Student: What is the target, and where is its binding site?

Tutor: It is an antibiotic biosynthesis monooxygenase from an Acetobacteraceae bacterium, possibly just one domain. The site spans a helical stretch and a strand near the end of the chain. All structures and binding effects here are computed, not measured.

Student: The target sequence is: MKQLKSRESLSMSETKIFITATITVEPKMFASLEPVLRDCADLSQKEAACLRYEVGADVQKVGRFVLSEIWENEAGFKAHLATAHFKKLGETLKKLSGVLDVIQTTPFSTMP

The starting binder, a nanobody numbered sequentially along its chain, is: EVQLVESGGGLVQAGGSLRLSCVASGIGSDLFWMAWYRQPPGNERDWVATIIVGFPFYADSVKGRFTVSRDNAKNTLYLQMNSLEPEDTATYYCWDQFKRIWGQGTLVTVSS

Structure prediction before any mutation:
């Protein structure tokens, strides 16, 4: 929606943060990435602000993963990016020449 | 309230370089998730680059020529533009993802 409809009466710092991310590596790097990505997901799900952290492998593009995340608020997402498990994922992606893309979304729904 | 002010635009010959700045001010400004967009004359605003903490992301059309960075001490976002082409002519805007605010823009004109 245009800016007029996207402004909410709630503070933006208190609004849930919806993240869709993709990770792409060459198929031969899957075995090197998978344990790090699994560990990152497991630890992320235990963060106090994590409302959802799900990882799926793209069935049509080997080496592509889609992450679906919901964080309680802005501060929670910032804390997530400061964790050791997130930093280790980032370092691993750099070593594997992996590509990370991150998108923040607003839920597409029939919300009142 | 956070405000974003871009500067550094101007007229430059093709092949040249420019460095754009976006200074953020106000309570809550932290440059956590920032982006550059550009609007060519008579066209829609196009994404150029994003930086989330220290992780940069680029549109294909600018990869290898543009570098996004930030200086937290100066609360300033930068866009270093090298090897400029006439197609890079546009008004450039910075964007704060969490605050959902735009700057006023700075015009870049690349002559052949």
């Amino acid at each position: 929606m245009k800016q007029l409809k996207s402004r909410e009466s709630l503070s933006m710092s208190e609004t849930k943060i919806f993240i869709t991310a993709t990770i792409t590596v060459e198929p031969k790097m899957f075995a090197s990435l998978e344990p790090v990505l699994r560990d990152c997901a497991d630890l992320s799900q235990k963060e106090a602000a994590c409302l959802r952290y799900e990882v799926g492998a793209d069935v049509q593009k080997v080496g592509r993963f889609v992450l679906s995340e919901i964080w309680e608020n802005e501060a929670g997402f910032k804390a997530h990016l400061a964790t050791a498990h997130f930093k280790k994922l980032g370092e691993t992606l750099k070593k594997l020449s992996g590509v990370l893309d991150v998108i923040q979304t607003t839920p597409f729904s029939t919300m009142p | 309230e956070v405000q974003l002010v871009e500067s550094g635009g101007g007229l430059v010959q093709a092949g040249g370089s420019l460095r754009l700045s976006c200074v953020a001010s106000g309570i809550g400004s932290d440059l956590f998730w920032m982006a550059w967009y550009r609007q060519p004359p008579g066209n829609e605003r196009d994404w150029v680059a994003t930086i989330i903490v220290g992780f940069p992301f680029y549109a294909d059309s600018v990869k290898g020529r543009f570098t996004v960075s930030r200086d937290n001490a100066k609360n300033t976002l930068y866009l270093q533009m090298n090897s400029l082409e006439p197609e890079d002519t546009a008004t450039y805007y910075c964007w704060d993802q969490f605050k959902r605010i735009w700057g006023q823009g700075t015009l870049v004109t690349v002559s052949s």

In the first trial, would F32L with F98L likely compromise the binder's hold?

Tutor: Yes, it is predicted to loosen. The binder's Phe32, in CDR1, rests against the target's Phe77, Lys78 and Leu81, while leucine keeps only Lys78. In CDR3, Leu98 retains Glu74, Phe77 and Lys78 but loses Ile17. Shorter reach may be the cost, and new CDR2 contacts don't compensate. The starting design stays.

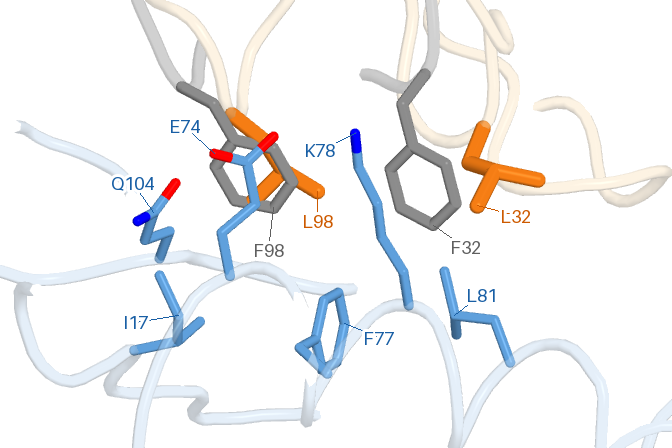
F32L and F98L near the target's Phe77, Lys78 and Leu81, with old side chains gray, new ones orange and target residues blue. Throughout, dashed lines are the polar contacts of just the one model drawn; only those that persist from model to model count as bonds in the text.

Student: Would W33A, F98K and R100T hurt how the binder sticks?

Tutor: Yes, they're predicted to hurt badly, leaving no reliable pose. The binder's Trp33 covers the target's Ile19, Phe77 and Val102 through Gln104, which alanine could hardly do. Position 98 also loses its ring, and Arg100, which touches the target's Met12, is shortened. The blame can't be divided.

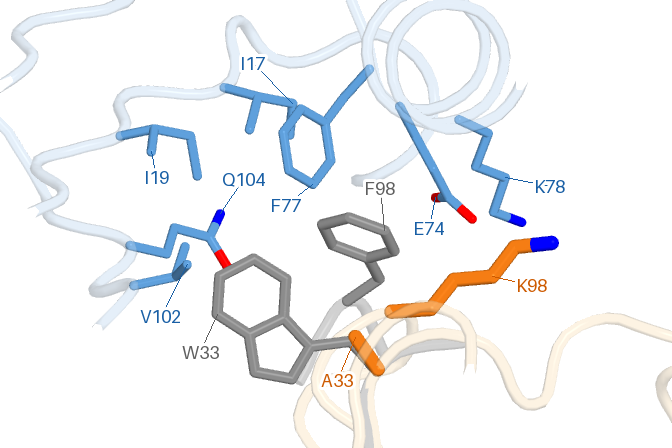
W33A and F98K laid onto the earlier pose, near the target's Ile19, Phe77 and Val102.

Student: If the binder carried F32L and Q97T, would binding get stronger?

Tutor: No, it is expected to weaken sharply. The binder's Gln97, in CDR3, hydrogen-bonds to the target's Gln104, and threonine may be too short for that. With no trustworthy placement, and Phe32 changed too, that remains a guess.

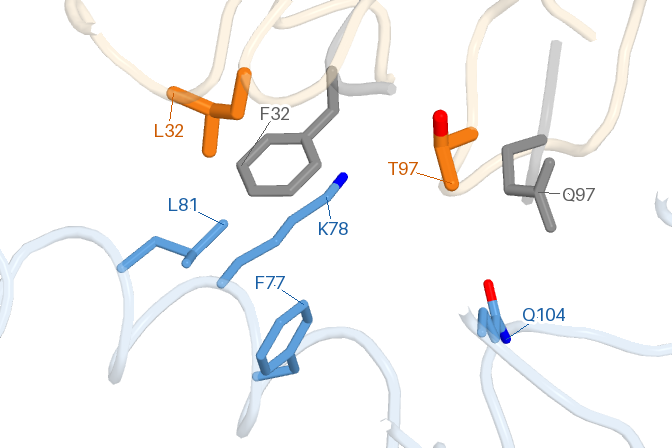
F32L and Q97T with the target's Phe77, Lys78, Leu81 and Gln104.

Student: Any binding benefit from D30V with F32V?

Tutor: None. They're a large predicted liability, and the pose becomes uncertain. The binder's Asp30, in CDR1, forms a salt bridge with the target's Lys78, though it also sits near the like-charged Glu74. Valine removes attraction and repulsion together, while Val32 offers less surface than phenylalanine.

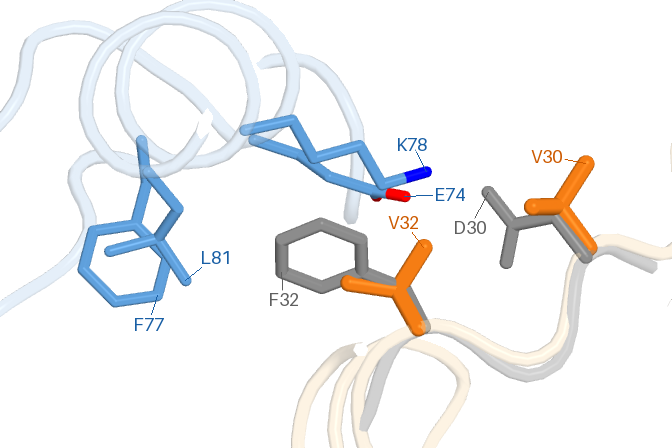
D30V and F32V laid onto the earlier pose, beside the target's Glu74, Lys78 and Leu81.

Student: Would D30F alone likely compromise the hold?

Tutor: Yes, likely severely, with no dependable pose. This isolates position 30, and suggests that the bridge to the target's Lys78 outweighs any repulsion from Glu74. The ring's bulk could also interfere.

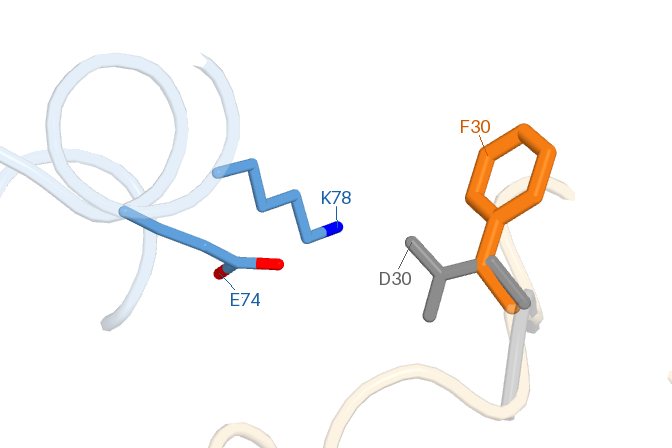
D30F laid onto the earlier pose, beside the target's Glu74 and Lys78.

Student: Would Q97H hurt how it sticks?

Tutor: No, it should help, actually. Histidine preserves the hydrogen bond to the target's Gln104, perhaps presenting it more rigidly. The contacts don't really explain the gain, since the binder's Lys99 also loses its salt bridge to the target's Glu74. This becomes the best design so far, and His97 carries forward.

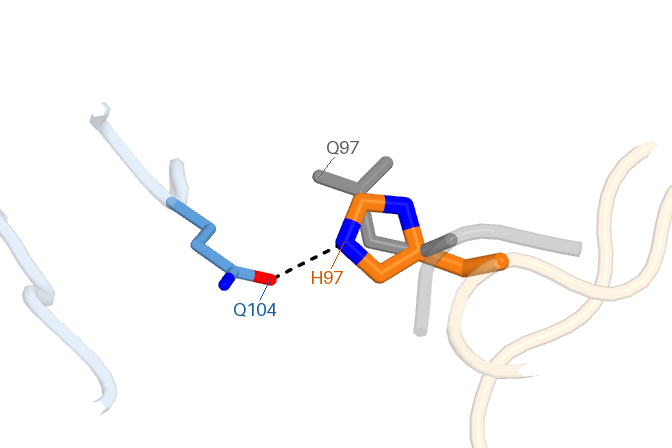
Q97H beside the target's Gln104.

Student: If that design carried D30H, would binding get stronger?

Tutor: No, the prediction is far weaker binding, with no settled position. Histidine can hydrogen-bond but lacks the negative charge that pairs with the target's Lys78. Charge seems to matter here beyond mere polarity, so Asp30 stays.

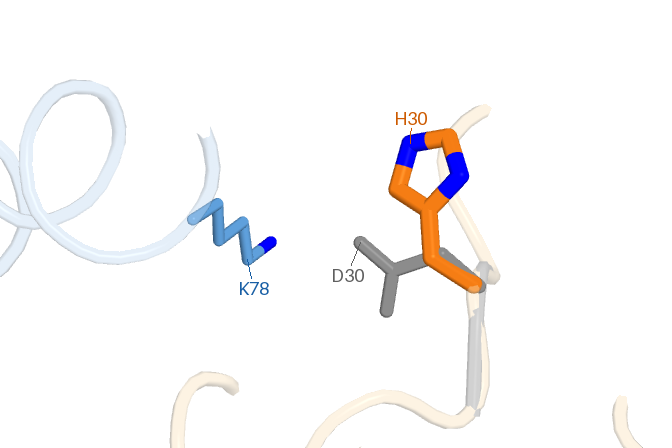
D30H laid onto the earlier pose, near the target's Lys78.

Student: Any benefit from W33F, P56G and H97F together?

Tutor: Yes, a predicted benefit, and the pose shifts. Trp33 touches the target's Ile19, Phe77 and Gln104; the smaller Phe33 meets Phe77 and Val102. Phe97 trades histidine's hydrogen bond for packing against Ile19, Phe77, Val102 and Gln104, so the two rings appear to share a largely hydrophobic patch.

Position 56, in CDR2, has no lasting contact either way, though glycine may loosen the loop. Nearby, the binder's Ile52 moves from the target's Val102 to Leu81 and Phe86, and its Phe55 from Phe86 to Lys87. The binder's Phe32 leaves Phe77. No single change can take the credit, and all three enter the best design so far.

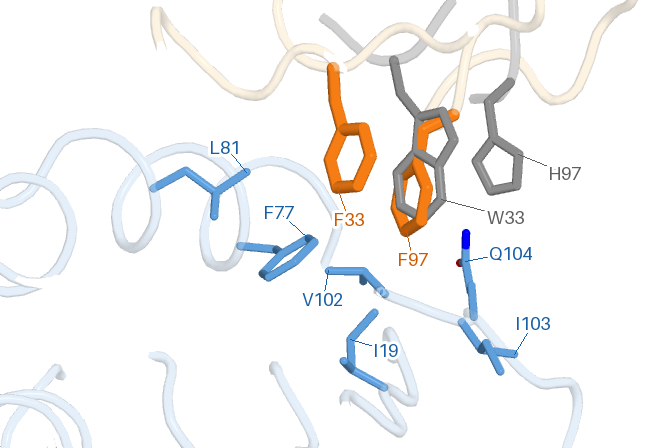
W33F and H97F among the target's Ile19, Phe77, Val102 and Gln104.

Student: Would F98K by itself likely compromise the hold?

Tutor: Yes, likely by a lot, and the docking turns unreliable. The binder's Phe98 lies against the target's Glu74, Phe77 and Lys78. Lysine might pair with Glu74, but it sacrifices the ring and brings positive charge near Lys78. This spot apparently favors packing.

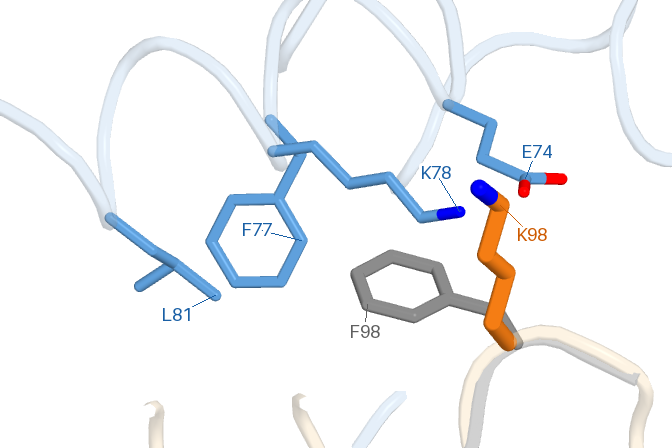
F98K laid onto the earlier pose, near the target's Glu74, Phe77 and Lys78.

Student: Would V53S with Y58D hurt how it sticks?

Tutor: No, likely no real effect. In CDR2, Val53 leans on the target's Leu81, whereas serine hydrogen-bonds to that residue's backbone and touches Phe86. Position 58 only grazes the target's Val99 as either tyrosine or aspartate. Gains and losses elsewhere may cancel, and neither change is kept.

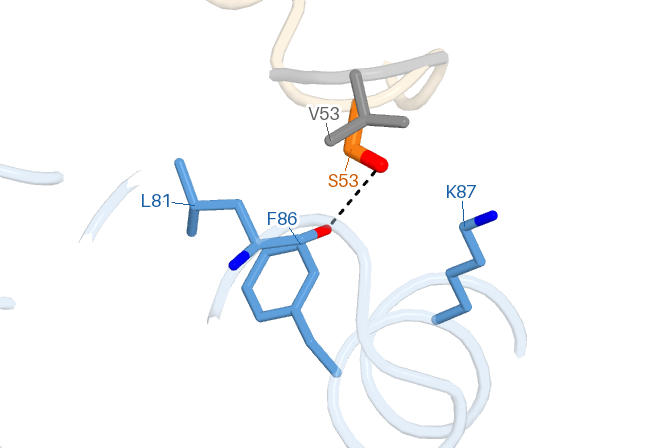
V53S beside the target's Leu81, Phe86 and Lys87.

Student: If the binder carried F97V and R100L, would binding get stronger?

Tutor: No, it should weaken greatly instead, and no clear pose emerges. Valine probably underfills the space Phe97 occupies by the target's Ile19, Phe77 and Val102. Leucine can't reproduce the side-chain hydrogen bonding of Arg100, which now bonds to the target's Gln104 besides touching Met12. Either could be responsible.

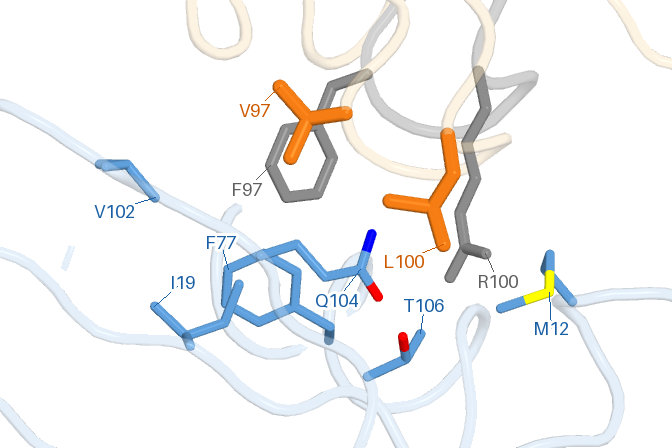
F97V and R100L with the target's Met12, Phe77, Val102 and Gln104.

Student: Any benefit from F55L with Y58V?

Tutor: None. They're a predicted liability. The binder's Phe55 spans the target's Lys87, Gly90 and Glu91, but leucine reaches only Gly90. Glycine leaves a flat spot on a helix, which plausibly suits a ring. Val58 also loses the faint touch on Val99, and a new backbone hydrogen bond from the binder's Gly56 to the target's Lys94 doesn't rescue the pair.

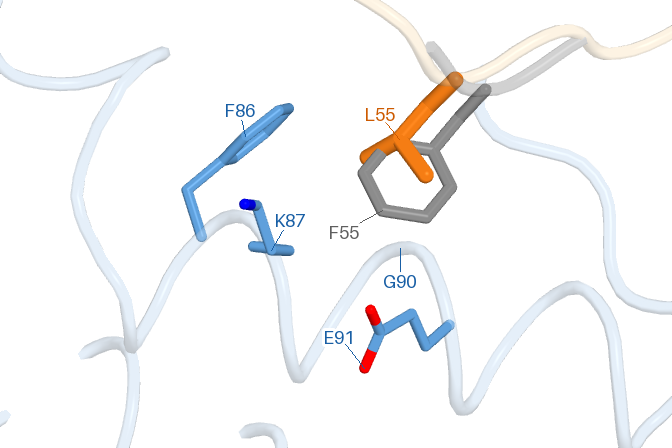
F55L against the target's Lys87, Gly90 and Glu91.

Student: Would D30E, F33Y and F57L likely compromise the hold?

Tutor: Yes, likely a great deal, leaving no credible arrangement. Glu30 keeps the charge facing the target's Lys78 but lengthens it. Tyr33 adds a hydroxyl near the nonpolar Phe77 and Val102. Leu57 removes a CDR2 ring that rests on the target's Leu93, Val99 and Leu100. Each looks conservative, and the culprit is unclear.

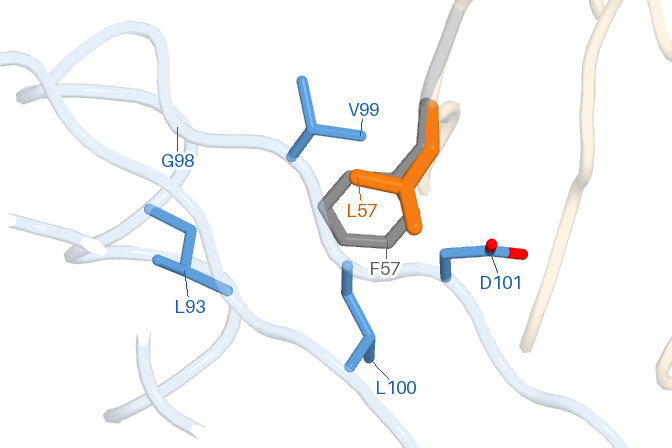
F57L laid onto the earlier pose, by the target's Leu93, Val99 and Leu100.

Student: Would F98I with R100S hurt how it sticks?

Tutor: Yes, they're predicted to hurt considerably, with the placement in doubt. Isoleucine is hydrophobic, but its branched shape may fit poorly where Phe98 meets the target's Phe77 and Lys78. Serine probably falls short of Arg100's partners, Met12 and Gln104. The two effects can't be separated.

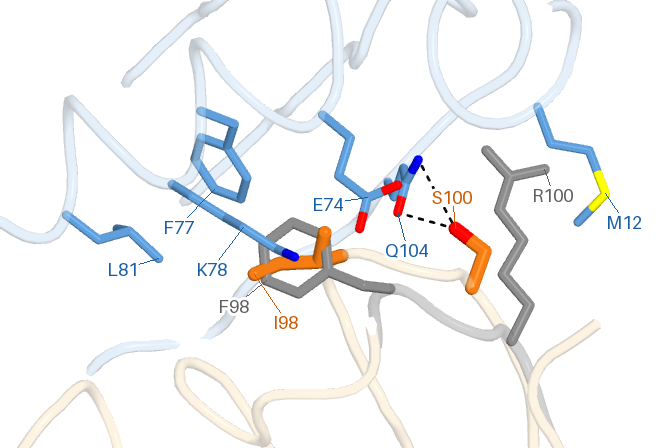
F98I and R100S with the target's Met12, Phe77, Lys78 and Gln104.

Student: If the binder carried F33L and F97R, would binding get stronger?

Tutor: No, it is expected to be much weaker. Leu33 keeps the target's Val102 but loses Phe77. Arg97 abandons the hydrophobic patch for a salt bridge with the target's Asp101. The binder's Arg100 loses Met12 and Gln104, and its Ile52 loses Leu81. An exposed salt bridge seems poor payment for that much packing.

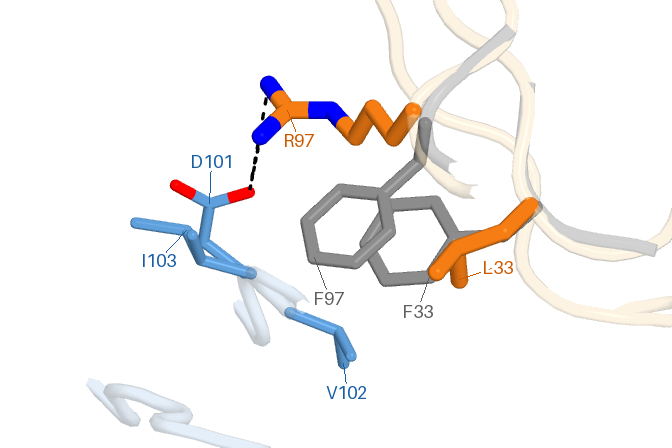
F33L and F97R near the target's Asp101, Val102 and Ile103, with the old binder laid onto the new pose.

Student: Any benefit from V53T with Y58D?

Tutor: None; the pair is predicted to weaken binding. Thr53 touches the target's Leu81 as valine does, Asp58 just brushes Val99, and the binder's Gly56 gains a backbone hydrogen bond to the target's Lys94. Since Y58D with serine was neutral, threonine appears the poorer choice. Perhaps it brings in a hydroxyl without serine's bond to the Leu81 backbone.

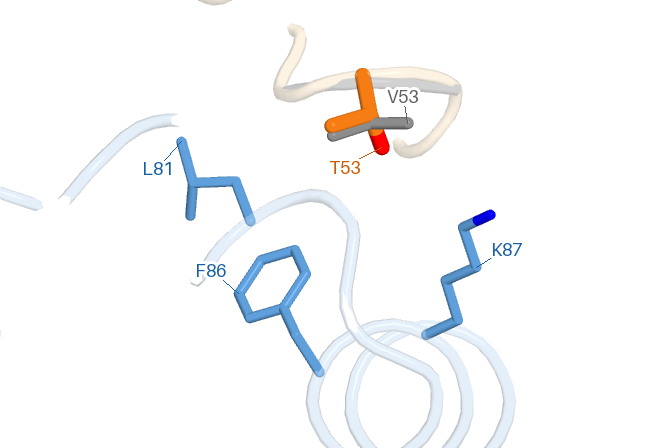
V53T beside the target's Leu81, Phe86 and Lys87.

Student: Would F32L with V53A likely compromise the hold?

Tutor: Unlikely; the hold would probably tighten. Leu32 keeps both of Phe32's current partners, the target's Lys78 and Leu81. The ring had already left Phe77, so it may now be dispensable, although F32L appeared in two weaker variants earlier. Ala53 swaps Leu81 for Phe86, which serine also reached, hinting that a small residue lets the loop settle there. Neither change is isolated, and both join the best design so far.

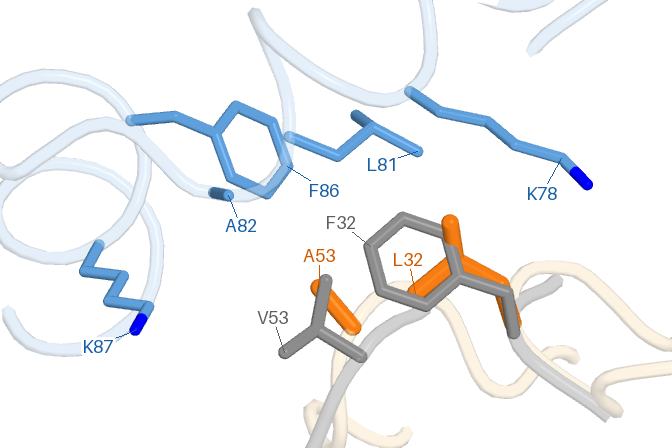
F32L and V53A near the target's Lys78, Leu81 and Phe86.

Student: Would A53F with F57I hurt how it sticks?

Tutor: Yes, they're predicted to hurt heavily, and no convincing pose remains. Phenylalanine may crowd the spot where Ala53 meets the target's Phe86, while isoleucine may cover Leu93, Val99 and Leu100 less well than Phe57. Neither is kept.

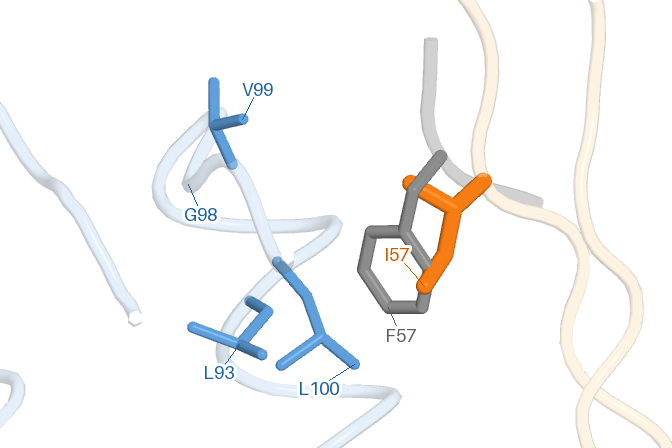
F57I by the target's Leu93, Val99 and Leu100.

Student: Which design comes out best overall?

Tutor: The one carrying F32L, W33F, V53A, P56G and Q97F, the last reached by way of histidine. Its predicted binding is far better than the start's, and its interface is modelled with confidence.

Its sequence is: EVQLVESGGGLVQAGGSLRLSCVASGIGSDLLFMAWYRQPPGNERDWVATIIAGFGFYADSVKGRFTVSRDNAKNTLYLQMNSLEPEDTATYYCWDFFKRIWGQGTLVTVSS

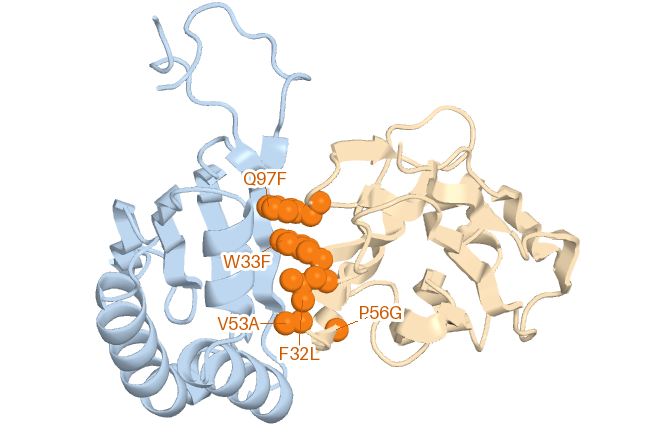
The whole final complex, with the target pale blue, the binder pale orange and side chains that differ from the start as orange spheres.

Student: So what does this target want from a binder?

Tutor: The predictions favor broad hydrophobic coverage with a few well-placed polar contacts. Single changes give the firmest evidence: keep the binder's Asp30 opposite the target's Lys78, and its Phe98 against Glu74, Phe77 and Lys78.

Grouped changes suggest keeping the binder's other rings: Phe33 on the target's Phe77 and Val102, Phe55 over Gly90, and Phe57 on Leu93, Val99 and Leu100. Phenylalanine is favored at 97 too, although its contact in the final model is a backbone hydrogen bond to the target's Gln104. The binder's long Arg100 reaches both Gln104 and Met12.

Around the target's Leu81 and Phe86, aliphatic side chains suffice, namely the binder's Leu32, Ile52 and small Ala53. Its framework Trp47 adds contact with the target's Val99.

The predictions argue against removing the charge at 30 or placing lysine at 98. More tentatively, they disfavor bulk at 53, arginine at 97, shortening Arg100, and aliphatic replacements for the rings at 33, 55, 57, 97 and 98.